Q: The target is a Holliday junction resolvase from Pseudoalteromonas sp.: MKNGRNKGNSYERKLAKEFREMGFSDCKTSRYESKMLDDMKVDLTNTGFFNIQAKAVERLSPTYHEIIKSMPKDSNYNVIFHKKNHKGEVVVMSKDDFYEIVEMLINLDILKTK

The starting antibody Fv, numbered sequentially along each chain, is: VH: EVQLQQSGPVLVKPGASVKISCKASGYEQVGPISHWVRQSNGKSLEWIGRINTWFGSGSYKHNFKDKASLTVDKSSSTAYMELHSLTSEDSAVYYCARAFLQYWGQGTTLTVSS VL: QAVVTQESALTTSPGETVTLTCRSSTGDLGLFTLANWVQEKPDHLFTGLIAGISNRLPGVPARFSGSLIGDKAALTITGAQTEDEAIYFCALWYQRRWVFGGGTKLTVL

Predicted complex (target, then binder):
């Protein structure tokens, strides 16, 4: 039995459920959906314009930068969900993509600069 | 006020490459994203791609991946679009746009004629 | 691929209220599919009017407003003026790409 693999698979299923509850009703894990999507380093499907990788590990190998670089070069925002036991969960994305979202929120008058 | 000044009109032969510039001026907050759009036959608008002028990272509509190259010169606050292997079908007016399409350059007319 | 549909032309008179519409083949407009309005005047003078369905951009006259009407984005000019004669493009921000409609030529007589 591979405890690390079971932990990672469990985390992916939890995230897929959370996305479905937000309205992404067709969201599934890539392993469930197809081998091709699983081979593309994207762990969830049908998550709008996000590509999601899920990591439930105490120490990342490869690093955040390496993971982002390996993810698809498409029009989606590449995002890592990283969970550590008893230390919470974080979301990591490139600074470029984050600032694009910030610019959009400012121009939609959702995010005020004053 | 924000102004986007583009380079002047260009007349070239098929097979050539051209480089169009877009310089932002004004001390308003415009954010980092420069979009590029072309207008063919004085009517239809087509998005080409965008570049983050702070990081130099660009992305492109699929059919422009081999046609256009976006770059930035951070020292002069100037974005560039290079167009390659030009044909008469590339004849159009090319625009840069900033701040989620709020501000537009004056356009650069490209004529590709034998 | 998203297709954006606009009226090809509309005619109004000074002082009248006119509404231009924009429909997306991708379905509902909302958080993940946003519509902007851009004005083109002679010679190639492009100016953003509305961002994200309803946000009137700085410096845009108050007579311009954006809204949703059913599944369509709408640009309303309340009390049209002769200088409002222009081509109006709807631009969808869809999957991190802009997709433009064919533009509506507004004539003010």
């Amino acid at each position: 039995m591979k405890n690390g693999r079971n932990k990672g698979n469990s985390y992916e299923r939890k995230l897929a459920k959370e996305f479905r509850e937000m309205g992404f009703s067709d969201c599934k894990t890539s392993r469930y959906e197809s081998k091709m999507l699983d081979d593309m380093k994207v762990d969830l499907t049908n998550t709008g314009f996000f590509n999601i990788q899920a990591k439930a590990v105490e120490r990342l190998s490869p690093t955040y930068h390496e993971i982002i670089k390996s993810m698809p070069k498409d029009s989606n925002y590449n995002v890592i969900f990283h969970k550590k036991n008893h230390k919470g969960e974080v979301v990591v994305m490139s600074k470029d993509d984050f600032y694009e979202i910030v610019e959009m929120l400012i121009n939609l008058d959702i995010l005020k600069t004053k | 006020e924000v102004q986007l000044q583009q380079s002047g009109p260009v007349l070239v032969k098929p097979g050539a490459s051209v480089k169009i510039s877009c310089k932002a001026s004004g001390y308003e907050q415009v954010g980092p994203i420069s979009h590029w759009v072309r207008q063919s036959n004085g009517k239809s608008l087509e998005w080409i791609g965008r570049i983050n002028t702070w990081f130099g990272s660009g992305s492109y509509k699929h059919n422009f991946k081999d046609k256009a190259s976006l770059t930035v010169d951070k020292s002069s606050s100037t974005a560039y679009m290079e167009l390659h292997s030009l044909t008469s079908e590339d004849s159009a007016v090319y625009y840069c746009a900033r701040a989620f399409l709020q501000y537009w350059g004056q356009g650069t007319t490209l004529t590709v004629s034998s | 691929q998203a297709v954006v549909t606009q009226e090809s032309a509309l005619t109004t008179s000074p002082g009248e209220t006119v509404t231009l519409t924009c429909r997306s083949s991708t379905g509902d407009l909302g958080l993940f599919t946003l519509a902007n309005w851009v004005q083109e005047k002679p010679d190639h003078l492009f100016t953003g009017l509305i961002a994200g369905i309803s946000n009137r951009l700085p410096g845009v006259p108050a007579r311009f407003s954006g809204s949703l009407i059913g599944d369509k984005a709408a640009l309303t000019i309340t009390g049209a003026q002769t200088e409002d004669e222009a081509i109006y493009f709807c631009a969808l921000w869809y999957q991190r790409r802009w997709v433009f409609g064919g533009g509506t030529k507004l004539t003010v007589l």

A: Every structure and effect described here comes from computational prediction rather than measurement.

Q: Does the VL G52->T candidate retain, exceed or fall short of the starting design's binding?

A: It is predicted to fall short. VL G52 only grazes target L108, and with threonine there the complex cannot be modelled confidently. That faint contact does not explain the loss.

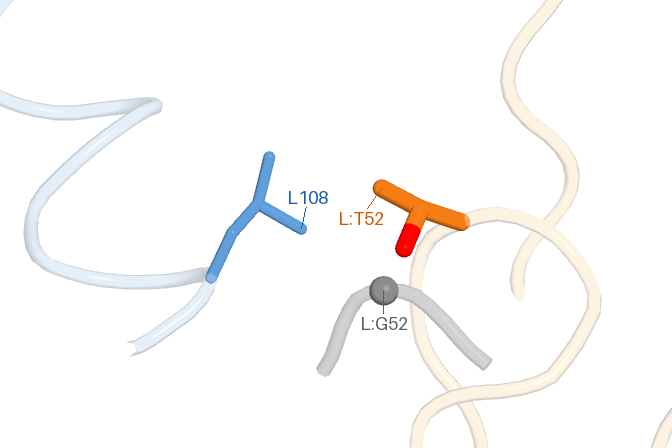
VL G52->T is shown by target L108, with the old side chain gray, the new one orange and the target blue. In every panel, a dashed line is a polar contact in that particular model; some don't hold up in repeat predictions, and the text doesn't count them.

Q: How does VL R96->Y alter the interaction with the target?

A: The predicted interaction is greatly diminished. In CDR-L3, R96 forms salt bridges with target D97 and E100, hydrogen-bonds to the backbone of S75 and N76, and lies against both of those and Y77. No reliable pose emerges for tyrosine, but a neutral ring cannot make those salt bridges, a likely cause of the drop.

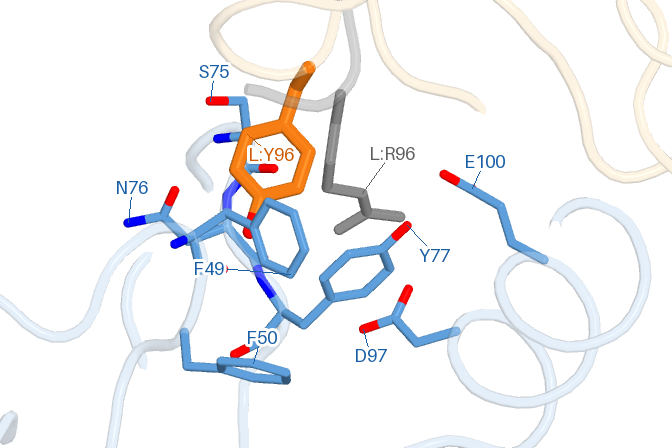
VL R96->Y is laid onto the earlier pose, among target S75, N76, Y77, D97 and E100.

Q: Should VH N52->D bind worse than the starting design?

A: Yes, it is expected to bind worse. N52, in CDR-H2, rests against target D96 and hydrogen-bonds to it. The new arrangement is uncertain, but aspartate removes the amide donor and would bring two negative charges together.

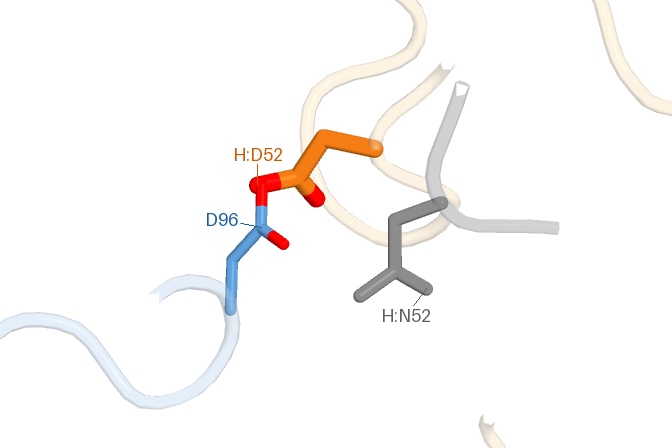
VH N52->D is laid onto the earlier pose beside target D96.

Q: Does VL R96->Q show enhanced affinity over the starting design?

A: No, predicted affinity is sharply diminished, with no dependable pose. Glutamine can still donate hydrogen bonds, but it cannot replace the salt bridges to target D97 and E100. Together with the tyrosine result, this suggests that the site needs arginine's charge and reach.

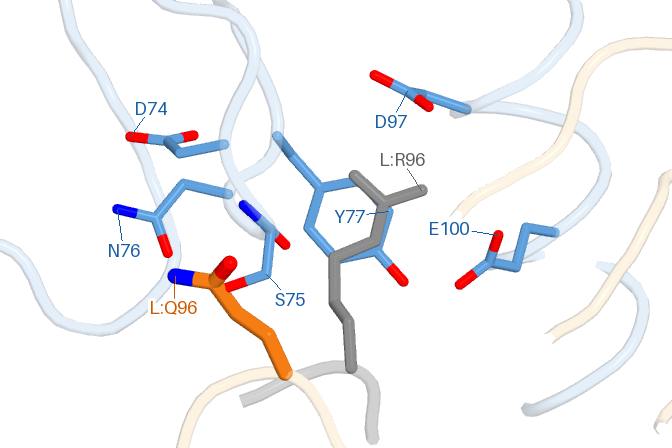
VL R96->Q is superimposed on the earlier pose, near target S75, N76, Y77, D97 and E100.

Q: I need a binder at least as good as the start. Does VH N52->K/VH W54->I/VL N55->K clear that bar?

A: No, it falls short in the prediction. The original residues supply a hydrogen bond from VH N52 to target D96, packing of VH W54 against target Y99, and contacts from VL N55 to target L108 and the N107 backbone. Their replacements cannot be placed with confidence, and no single substitution can be blamed.

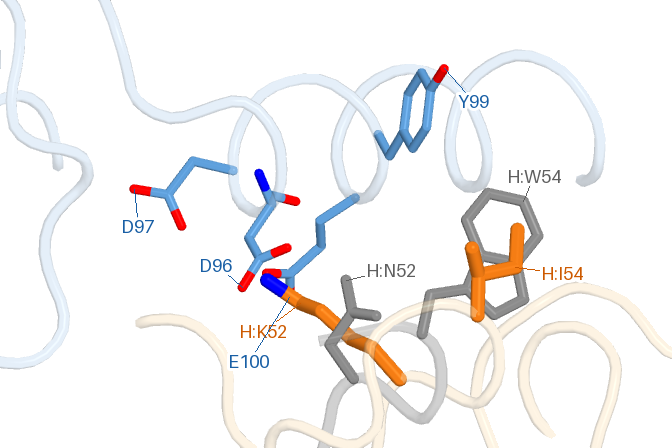
VH N52->K/VH W54->I is shown with target D96, D97, Y99 and E100.

Q: Does VH F55->L/VL G52->E/VL L57->P retain, exceed or fall short of the starting design's binding?

A: It roughly retains the predicted binding, so the start remains the best design so far. VH L55 meets target K95, D96 and Y99, as phenylalanine does. In CDR-L2, E52 settles against target L108, so a larger side chain can fit here, while P57 gives up a faint touch on target N107. Elsewhere, VH S57 gains packing against target D96, VH N52 loses it, and VH I33 loses its packing against target E100.

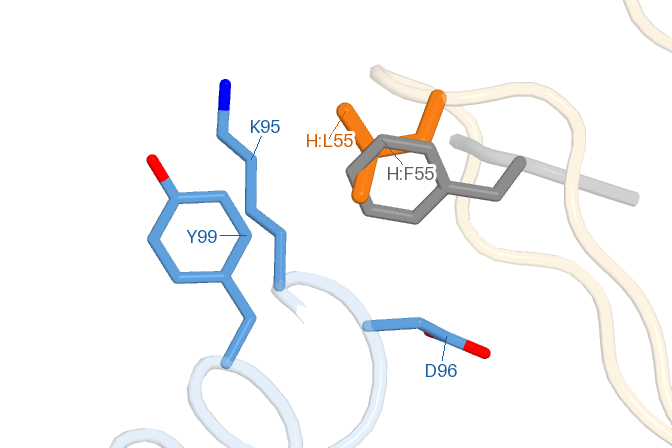
VH F55->L is shown beside target K95, D96 and Y99.

Q: Should VH F55->Y/VH S57->R/VH F100->Y bind worse than the best design so far?

A: Yes, its computed binding is worse. Beforehand, VH F55 covers target K95, D96 and Y99, VH S57 hydrogen-bonds to target D96, and VH F100 sits against target M104 and N107. All three replacements are larger and might crowd the interface, but without a trustworthy pose that is only a guess.

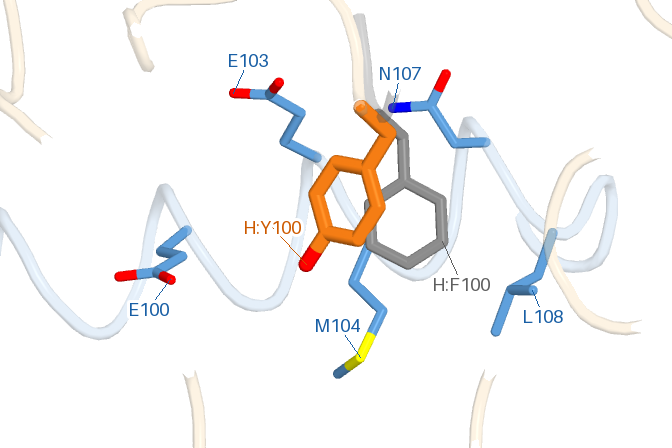
VH F100->Y is shown among target E100, E103, M104, N107 and L108.

Q: Does VH I33->F/VL N55->R/VL Q95->K show enhanced affinity?

A: Yes, predicted affinity is enhanced, and this becomes the best design so far. In CDR-H1, F33 keeps isoleucine's packing against target E100 and E103 and also reaches Y99, though a backbone hydrogen bond to E103 goes. VL R55 still hydrogen-bonds to target N107 and shifts its packing from L108 to D109. VL K95 merely brushes target S75, losing a backbone hydrogen bond.

VH F100 also gains contact with target E103, and VL W93 with target E100. Broader packing and more positive charge plausibly suit this acidic surface, but the credit cannot be divided among the substitutions.

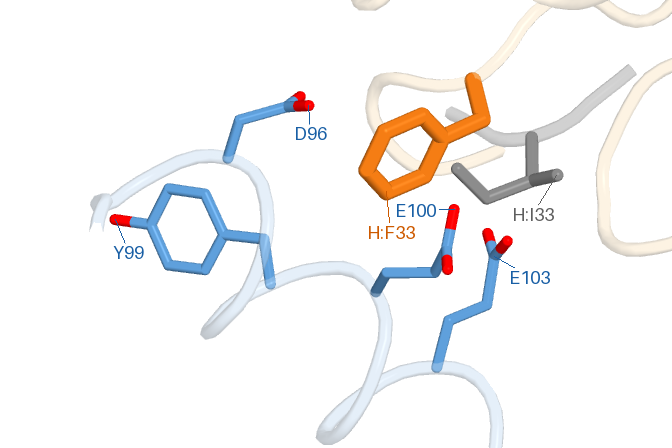
VH I33->F is shown with target D96, Y99, E100 and E103.

Q: Is VH F100->R at least as good as that new design?

A: No, it is predicted to fall far short. F100, in CDR-H3, lies across target E103, M104 and N107, and arginine yields no convincing pose. Despite the nearby acid, this patch around a methionine seems to prefer a nonpolar ring to a charge.

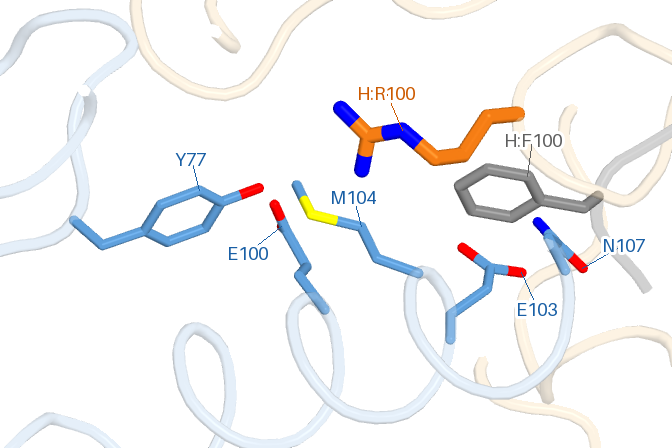
VH F100->R is shown near target E100, E103, M104 and N107.

Q: Does VL R97->K retain, exceed or fall short of the binding of the best design so far?

A: It retains about the same modelled binding and is not carried forward. In CDR-L3, arginine skims target S75, whereas lysine hydrogen-bonds to it. The charge is unchanged, and this extra bond apparently adds little.

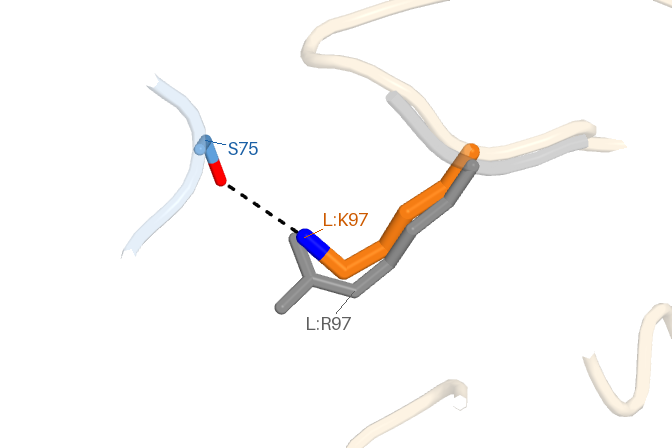
VL R97->K is shown next to target S75.

Q: How does VH F33->R alter the interaction?

A: It leaves the predicted strength about the same, so phenylalanine stays. Arginine gives up the contact with target Y99 but still lies against E100 and E103, forms salt bridges with both and with D96, and hydrogen-bonds to the D96 backbone. VH P32 gains contact with target E103, while VH R50 loses its salt bridge to target D96. The gains may simply offset the losses.

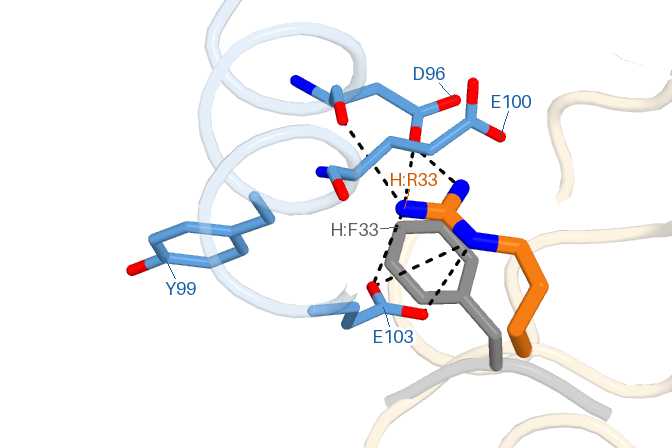
VH F33->R is shown among target D96, Y99, E100 and E103.

Q: Should VH R50->N/VH F55->Y/VL L34->V bind worse than the best design so far?

A: Yes, weaker binding is expected. VH R50 forms salt bridges with target D96 and E100, VH F55 touches target K95 and Y99, and VL L34 nestles against target M104, N107 and L108. The candidate's own contacts are unresolved. Losing the charge or shortening the leucine could each hurt, as could the added hydroxyl.

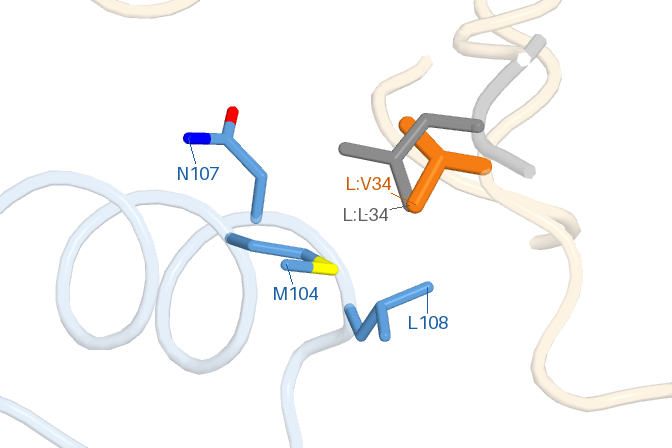
VL L34->V is shown with target M104, N107 and L108.

Q: Does VL L31->I/VL G52->Q/VL R55->Y show enhanced affinity?

A: No, computed affinity is diminished, and the pose is uncertain. VL L31 and G52 have only glancing contact around target L108, whereas VL R55 hydrogen-bonds to target N107 and leans on D109. Removing a positive charge beside that aspartate is one possible cause, though it is not tested alone.

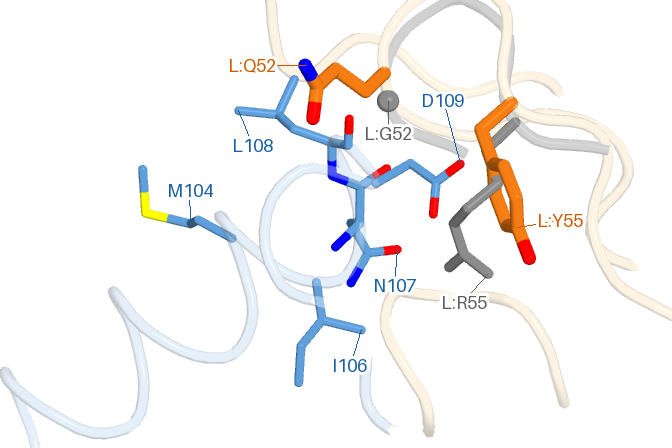
VL R55->Y/VL G52->Q is laid onto the earlier pose, by target I106, N107, L108 and D109.

Q: With the best design so far as the bar, does VH F33->G/VL L31->A/VL F32->Y clear it?

A: No, its predicted binding falls short, with no clear placement on the target. Glycine removes the ring that spans target Y99, E100 and E103. In CDR-L1, alanine trims a residue that hardly reaches target L108, and tyrosine adds a hydroxyl to the ring touching target F49. The missing VH side chain is a reasonable suspect, but the VL substitutions may contribute.

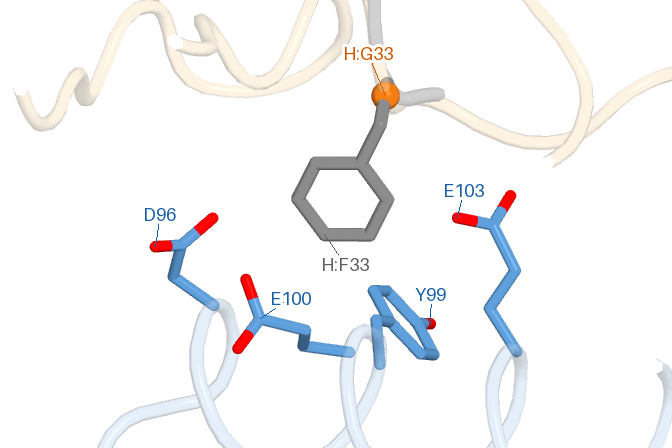
VH F33->G is superimposed on the earlier pose, with target D96, Y99, E100 and E103.

Q: Does VH A99->R retain, exceed or fall short of the binding of the best design so far?

A: It is predicted to exceed it, and the substitution is kept. In CDR-H3, alanine scarcely meets target N107, while arginine reaches target E103 and forms a salt bridge. That new charge pair probably explains the gain. Unlike arginine at neighbouring VH position 100, it costs no aromatic packing.

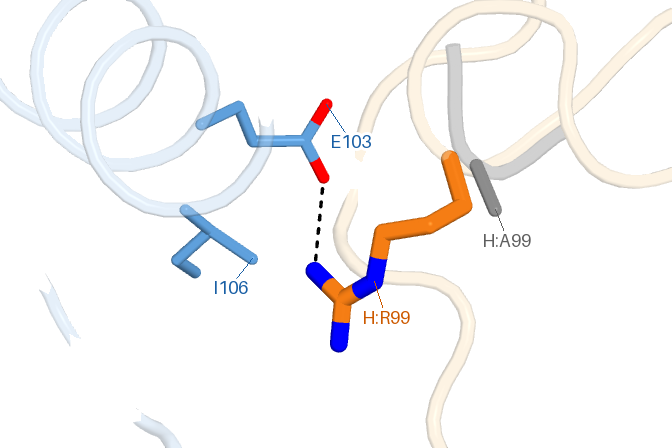
VH A99->R is shown beside target E103 and I106.

Q: How does adding VH F55->L/VH S57->V/VH Q102->S alter the interaction?

A: The modelled interaction is enhanced, and all three are kept. VH L55 stays against target K95 and D96 but leaves Y99. VH V57 replaces serine's hydrogen bond to target D96 with packing, and VH position 102 has no lasting target contact before or after. These contacts do not readily explain the gain or single out a substitution.

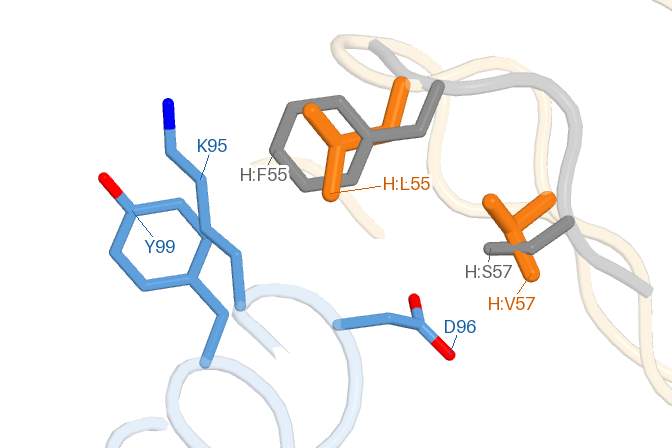
VH F55->L/VH S57->V is shown with target K95, D96 and Y99.

Q: Which design is best overall?

A: It is the one carrying VH I33->F/F55->L/S57->V/A99->R/Q102->S and VL N55->R/Q95->K. It is predicted to bind far better than the start, with moderate confidence in its modelled interface.

Its sequence is: VH: EVQLQQSGPVLVKPGASVKISCKASGYEQVGPFSHWVRQSNGKSLEWIGRINTWLGVGSYKHNFKDKASLTVDKSSSTAYMELHSLTSEDSAVYYCARRFLSYWGQGTTLTVSS VL: QAVVTQESALTTSPGETVTLTCRSSTGDLGLFTLANWVQEKPDHLFTGLIAGISRRLPGVPARFSGSLIGDKAALTITGAQTEDEAIYFCALWYKRRWVFGGGTKLTVL

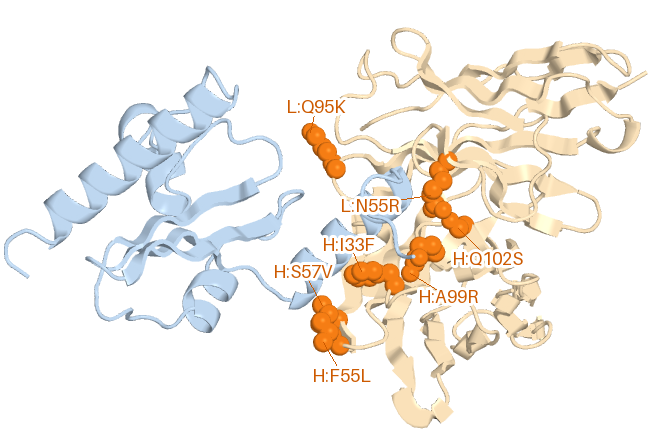
The whole final complex is shown with the target pale blue, the binder pale orange and side chains that differ from the start as orange spheres.

Q: What does this target want from a binder?

A: The predictions favor well-placed positive charges along its acidic helical face: VL R96 against target D97 and E100, VH R50 against target D96 and E100, and VH R99 against target E103. Single substitutions support VL R96 and VH R99 most directly.

They also favor aromatic and nonpolar packing alongside those charges. VH F33 and W54 meet target Y99, VH F100 joins VL L34 and W93 around target M104, and VL F32 touches target F49. Hydrogen bonds link VH N52 to target D96, VL N36 to target N107, and VL R55 to the target I106 backbone. There is some latitude, since VH position 33 accepts arginine, VH position 55 leucine and VL position 97 lysine.

The predictions most strongly disfavor replacing VL R96 with neutral tyrosine or glutamine, and VH F100 with arginine. They also argue against aspartate at VH position 52 and threonine at VL position 52. Added positive charge looks most useful where it reaches a target acid without displacing good packing.